How can a small helical protein hold on to a surface where greasy side chains lie in among charged ones? This site on a polymerase nucleotidyl transferase domain-containing protein from Thermoprotei posed that problem. A binder had to cover exposed aromatic and aliphatic groups without stranding the acids and bases beside them.

The target sequence: MERTYRSRLLLLREWRSVAYRIARMIKNLYPEAEVYLIGGVAENRITVNSDIDVAIVFKKELVKNERIDILTRVWELMDNTIPLYYPIEIHILSTNEFMKVKSKKIKLV

The starting design, a 94-residue minibinder: MLKIFRKLWNSRAKLVEREFEEEMEELGVDEEEAEERLEELKEDIEEKKEEIGKVVAEMPDDDDESSIRPLRKIVWDVLLEILEEGVEKVEELQ

The binder met the target with its first helix, its third helix and the loop leading into the third. Each mutant was made from the working design, the best one so far, and compared with it. All structures and binding changes were predicted computationally, and none was confirmed by measurement.

## Mutant 1: D64→K

With D64→K, binding was predicted to weaken sharply. The binder's loop aspartate had rested against the target's K64, and with lysine there the complex could not be modelled reliably. Placing one positive charge beside another was a plausible cause, though the longer side chain may also have mattered.

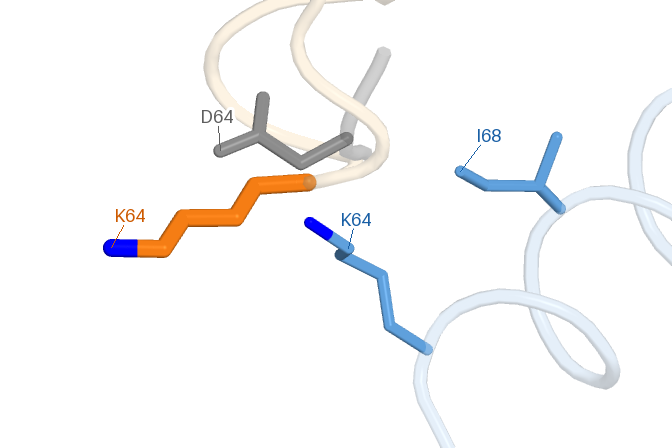
D64→K laid onto the earlier design's pose near target K64 and I68, with the old side chain gray, the new one orange and target residues blue. Each close-up shows one of several predicted models, with close polar atoms joined by dashes; some don't hold up in repeat predictions, and the text doesn't count them.

## Mutant 2: D64→E

The predicted consequence of D64→E was much weaker binding. Glutamate kept the negative charge beside target K64 and added only a methylene group, yet the binder's placement became uncertain. Charge alone evidently did not explain what aspartate offered.

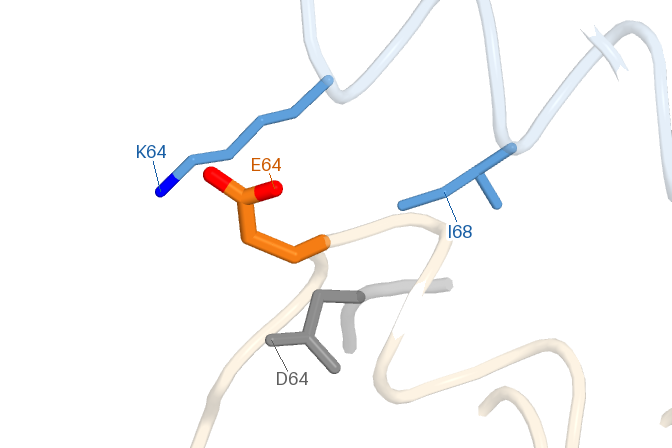
D64→E near target K64 and I68.

## Mutant 3: I68→V

For I68→V, in the third helix, the computed call was improved binding. Valine lay against the target's I68 and W75, just as isoleucine had. The smaller branched side chain may have fitted this hydrophobic patch more comfortably, but the unchanged contacts did not explain the gain. V68 entered the working design.

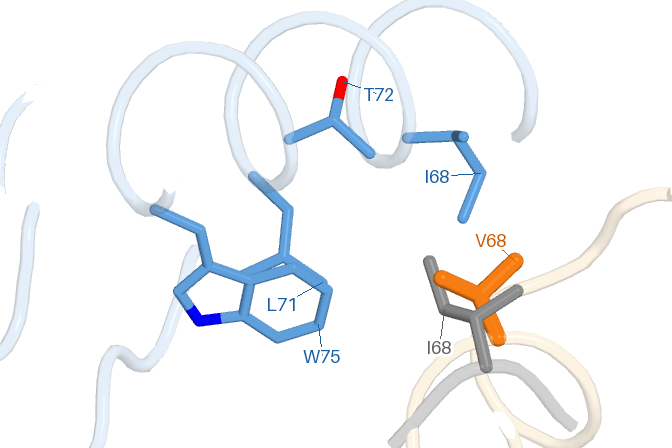
I68→V among target I68, L71, T72 and W75.

## Mutant 4: D64→E

With D64→E, now alongside V68, predicted binding weakened. Aspartate's contact with target K64 again gave way to a complex too uncertain to interpret, so the nearby valine had not made glutamate acceptable.

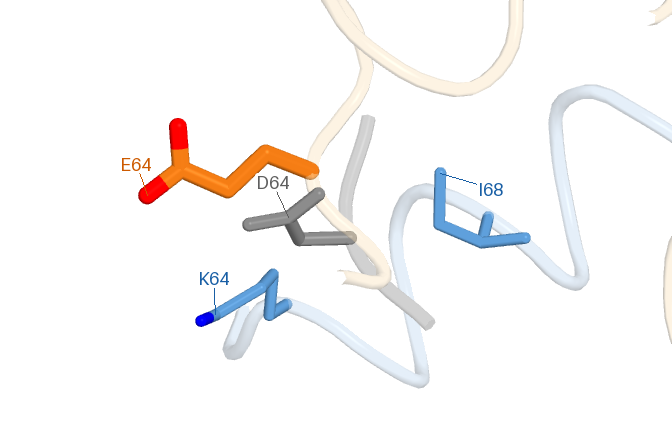
D64→E beside target K64 and I68.

## Mutant 5: R69→M

The modelled consequence of R69→M was a large loss of binding. This third-helix arginine had lain against target L71 and W75, formed a salt bridge with E89 and hydrogen-bonded to the backbone of I90. The methionine mutant had no dependable binding arrangement. Methionine could mimic arginine's greasy stem but not its charged, hydrogen-bonding tip, which suggested that the tip mattered.

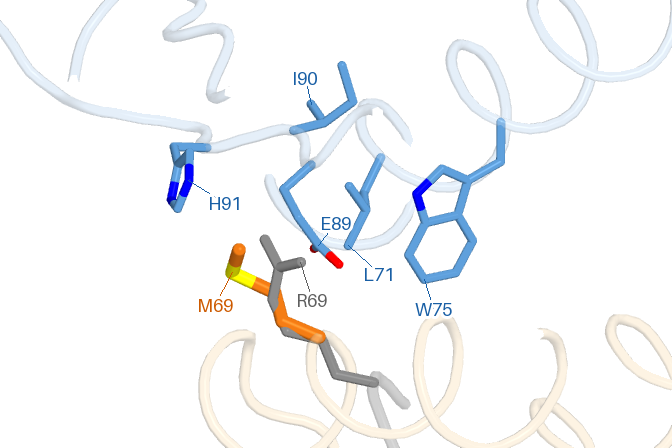
R69→M with target L71, W75, E89, I90 and H91.

## Mutant 6: R69→Q

R69→Q was predicted to bind less well than the working design. Glutamine kept the contact with target W75 and the hydrogen bond to I90's backbone, but lost L71 and the E89 salt bridge. Elsewhere, binder R18 lost a hydrogen bond to the backbone of target D79. A neutral amide seemed able to do only part of arginine's job.

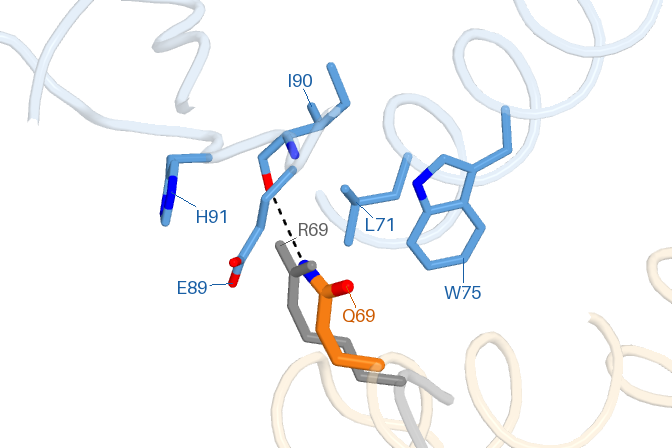
R69→Q with target L71, W75, E89, I90 and H91.

## Mutant 7: R12→H + D62→A

With R12→H + D62→A, expected binding fell steeply. R12, in the binder's first helix, had formed a salt bridge with target D79, and D62, in the loop, had formed one with target K64. Neither mostly neutral histidine nor alanine was suited to replacing those pairings, and the pose became unreliable. The loss could not be assigned to either edit alone.

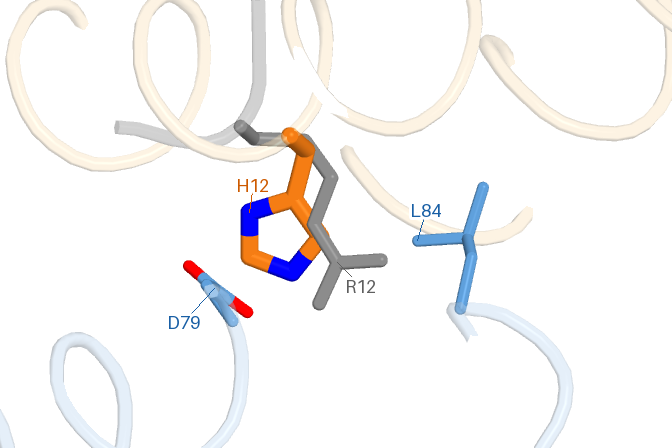
R12→H near target D79 and L84.

## Mutant 8: D63→P

The computed consequence of D63→P was stronger binding. Both aspartate and proline only grazed target K64 and I68, so direct contacts offered no explanation. Proline restricts the backbone and may have steadied the loop between binder D62 and D64. P63 joined V68 in the working design.

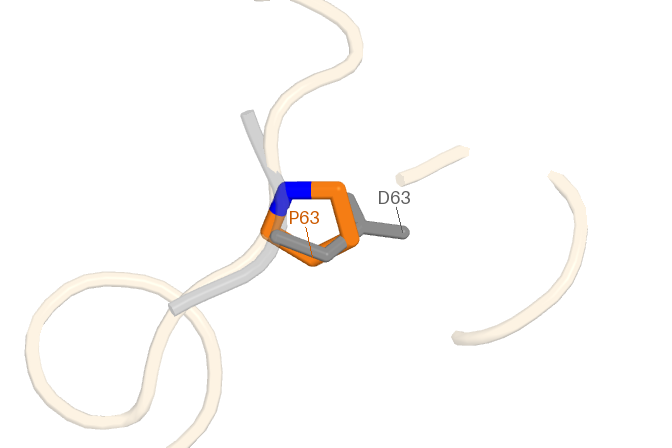
D63→P, with no target residue close enough to be drawn.

## Mutant 9: L27→M

For L27→M, the prediction was essentially unchanged binding. Neither hydrophobic side chain made lasting contact with the target from this first-helix position. Binder R12 gained a backbone hydrogen bond to target D79 and a contact with L84, but these brought no clear benefit, and the edit was not kept.

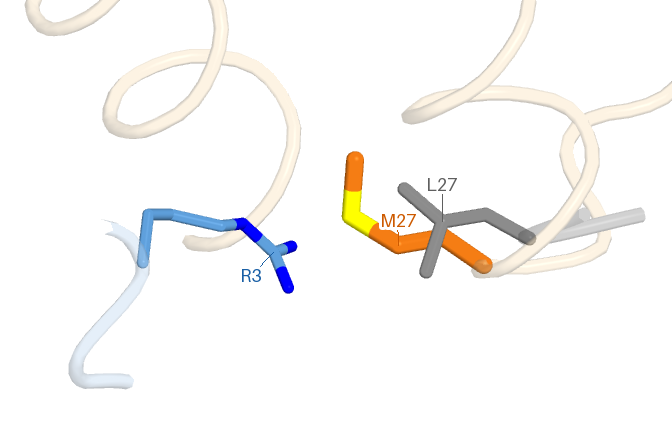
L27→M with target R3.

## Mutant 10: E65→K + R69→H

With E65→K + R69→H, modelled binding weakened greatly. In the third helix, E65 had rested on target L71, while R69 had reached L71, W75, E89 and I90. No trustworthy pose remained. A short histidine failing to replace arginine would fit the earlier results at position 69, but the charge reversal at 65 could also have contributed.

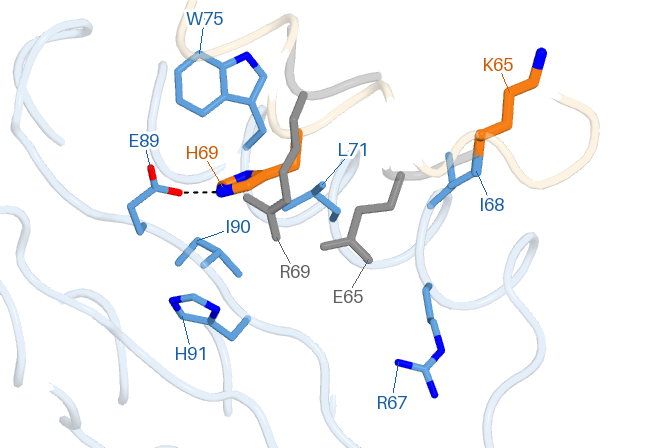
E65→K + R69→H near target R67, I68, L71, W75, E89, I90 and H91.

## Mutant 11: L80→Y

The predicted consequence of L80→Y, in the third helix, was preserved binding. Leucine had touched target Y85, whereas tyrosine leaned on target Y5, and binder W76 picked up a contact with Y85. Target R3 also switched salt-bridge partners, from binder E23 to E91. These exchanges apparently balanced out, and L80 stayed.

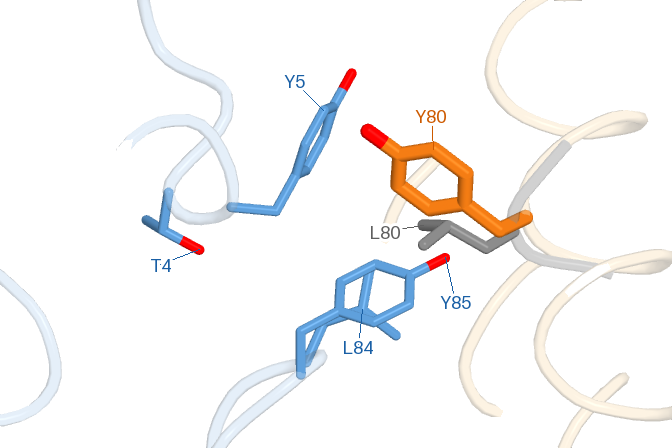
L80→Y among target T4, Y5, L84 and Y85.

## Mutant 12: D64→E

D64→E, this time next to P63, was computed to bind far more weakly than the working design. Where aspartate had met target K64, glutamate once more left the binder without a well-defined placement. The preference for the shorter acid had survived the change to the loop.

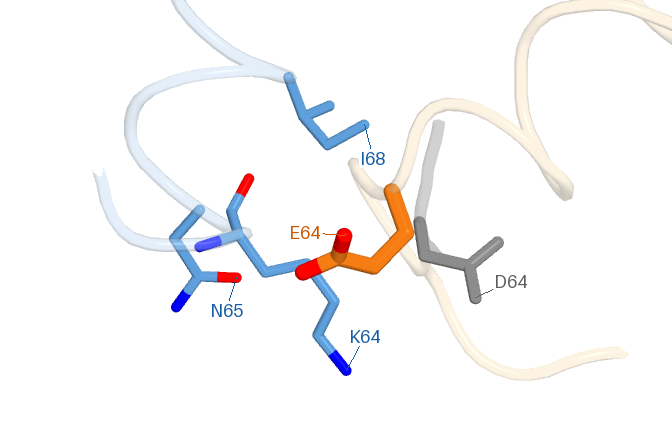
D64→E laid onto the earlier design's pose near target K64, N65 and I68.

## Mutant 13: R72→W

With R72→W, predicted binding dropped sharply. The third-helix arginine had lain against target W75. Tryptophan kept that contact, reached M78 and hydrogen-bonded to the backbone of I88, but the whole binder shifted.

Binder K7 gained a salt bridge with target E76, and binder E65 found target R67 and the backbone of I92. Meanwhile, E65 lost its contact with L71, and binder R69 came off both L71 and W75. The bulky ring seemed to have won new contacts at the expense of more valuable packing.

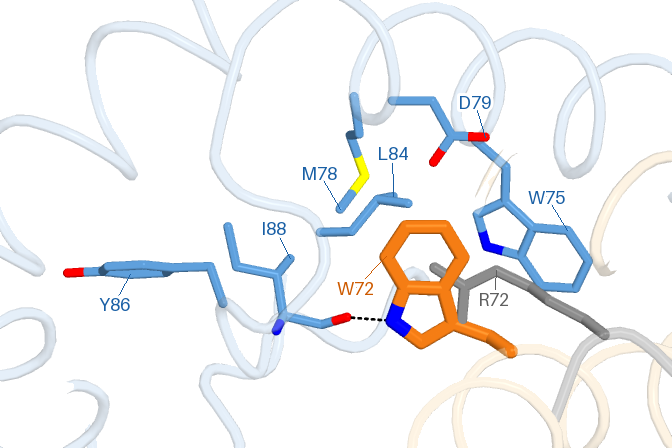
R72→W among target W75, M78, D79, L84, Y86 and I88.

## Mutant 14: D62→T

The expected consequence of D62→T was weaker binding. The loop aspartate's salt bridge with target K64 disappeared, and neutral threonine found no stable contact in its place. With position 62 changed on its own, this was more direct evidence that the charge pair was useful.

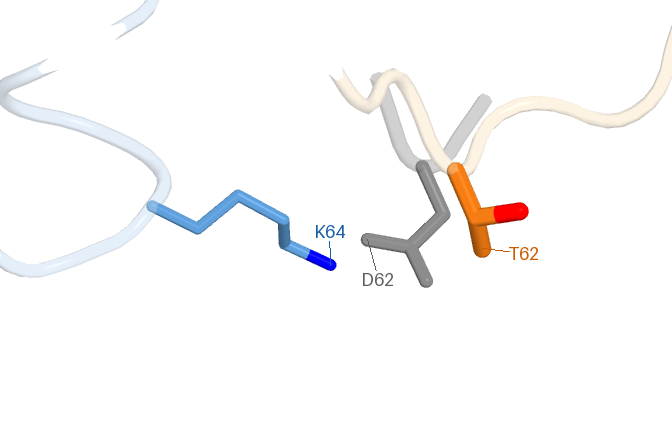
D62→T near target K64.

## Mutant 15: D64→L

For D64→L, the computed call was much weaker binding. Leucine branches at the same carbon as aspartate and might have lain along the stem of target K64, but the complex could not be placed with confidence. A roughly similar shape without the carboxylate appeared insufficient.

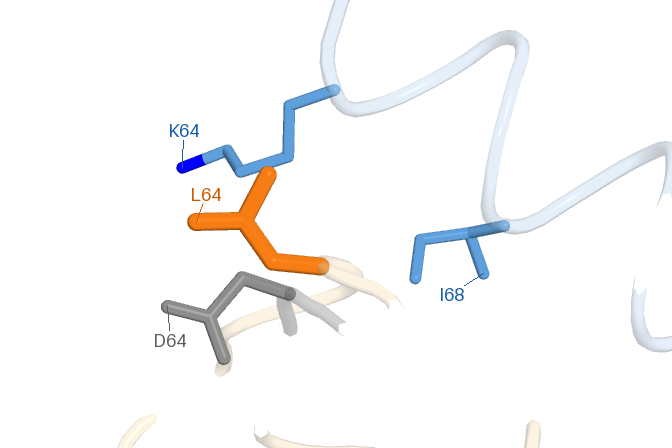
D64→L laid onto the earlier design's pose near target K64 and I68.

## Mutant 16: D64→Y

With D64→Y, binding was predicted to weaken severely. A large aromatic ring replaced the small acid against target K64, and the pose was again unresolved. Taken together, the substitutions suggested that this position needed both short reach and a carboxylate, perhaps to shape the loop's entry into the third helix as well as to face the lysine.

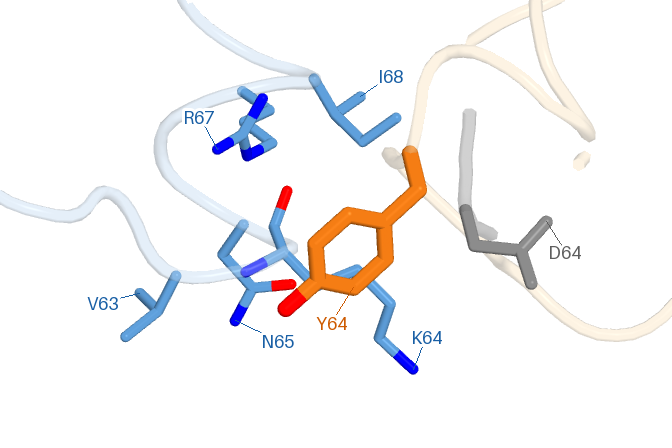
D64→Y laid onto the earlier design's pose near target V63, K64, N65, R67 and I68.

## Mutant 17: L80→W

The modelled consequence of L80→W was little change in binding. Tryptophan kept leucine's contact with target Y85 and added L84, while binder E23 lost its salt bridge with target R3. As with tyrosine, the position seemed to have room for a ring without rewarding it, so leucine was retained.

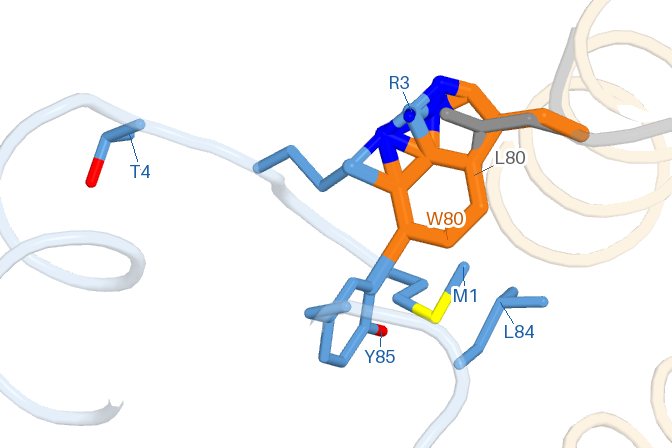
L80→W among target M1, R3, T4, L84 and Y85.

## Mutant 18: R18→E

R18→E, in the first helix, was predicted to weaken binding. Arginine had only brushed target D79 and N80, and glutamate made no persistent contact. Even a loosely engaged positive charge may have helped near D79, where another acid would be repelled.

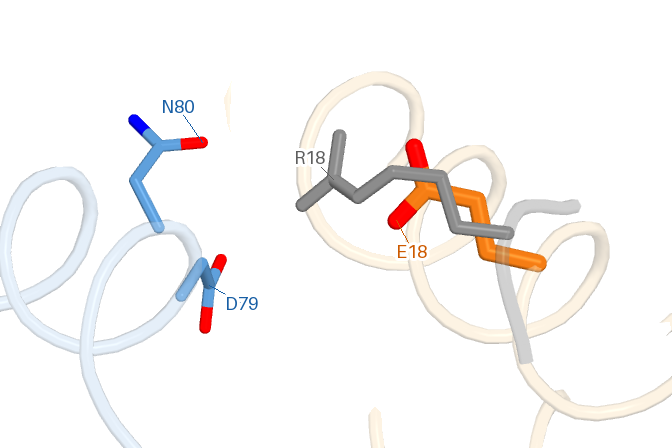
R18→E near target D79 and N80.

## Mutant 19: E21→K + L83→F

With E21→K + L83→F, predicted binding improved greatly. Position 21, in the first helix, had no lasting target contact before or after. In the third helix, L83 had only skimmed target L84 and Y85, whereas phenylalanine settled against both. Binder R12 also gained packing and a backbone hydrogen bond with target D79, and binder E19 gained a hydrogen bond to L84's backbone.

Better coverage of the hydrophobic loop was an appealing explanation, but neither edit was tested alone, and the charge reversal may have helped too. Both were carried forward.

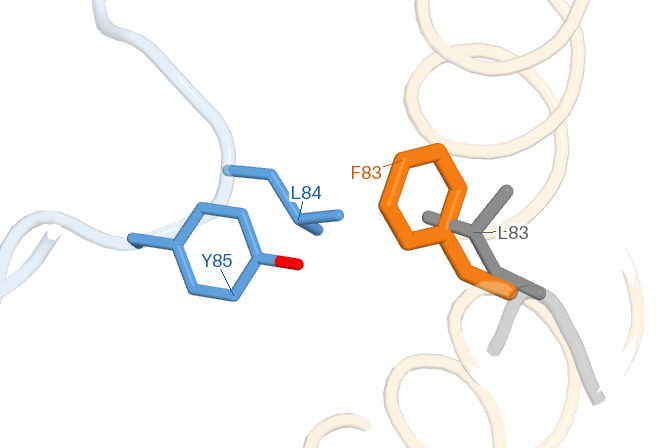
L83→F beside target L84 and Y85.

## The final design

The best design overall carried E21→K + D63→P + I68→V + L83→F. It was predicted to bind far better than the starting design, with a confidently modelled interface.

Its sequence: MLKIFRKLWNSRAKLVEREFKEEMEELGVDEEEAEERLEELKEDIEEKKEEIGKVVAEMPDDPDESSVRPLRKIVWDVLLEIFEEGVEKVEELQ

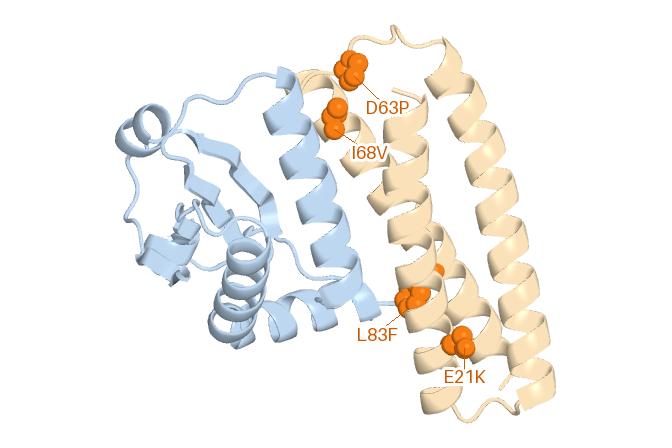
The whole final complex, with the target pale blue, the binder pale orange and side chains that differ from the start as orange spheres.

## What this target wanted

The predictions favored a close fit around the target helix bearing I68, L71 and W75, which binder L8, E65, V68, R69, R72 and W76 covered. Position 68 did better with valine than isoleucine. Position 69 preferred arginine, whose stem could lie on L71 and W75 while its tip reached E89 and the I90 backbone. Position 72 did better with flexible arginine than with a tryptophan that displaced the binder.

Around target L84 and Y85, the favored design offered hydrophobic side chains at 15, 80 and 83. The phenylalanine at 83 came paired with lysine at 21, while larger rings at 80 brought no predicted gain. Target D79 was met by the hydroxyl of binder S11 and by arginines at 12 and 18. Opposite target K64, the predictions favored aspartates at 62 and 64 with proline between them.

The edits to avoid, on this computed evidence, were those that lengthened or neutralized D64, removed the charge at 62 or 69, placed an acid at 18, or added bulk that pulled the binder away from L71 and W75.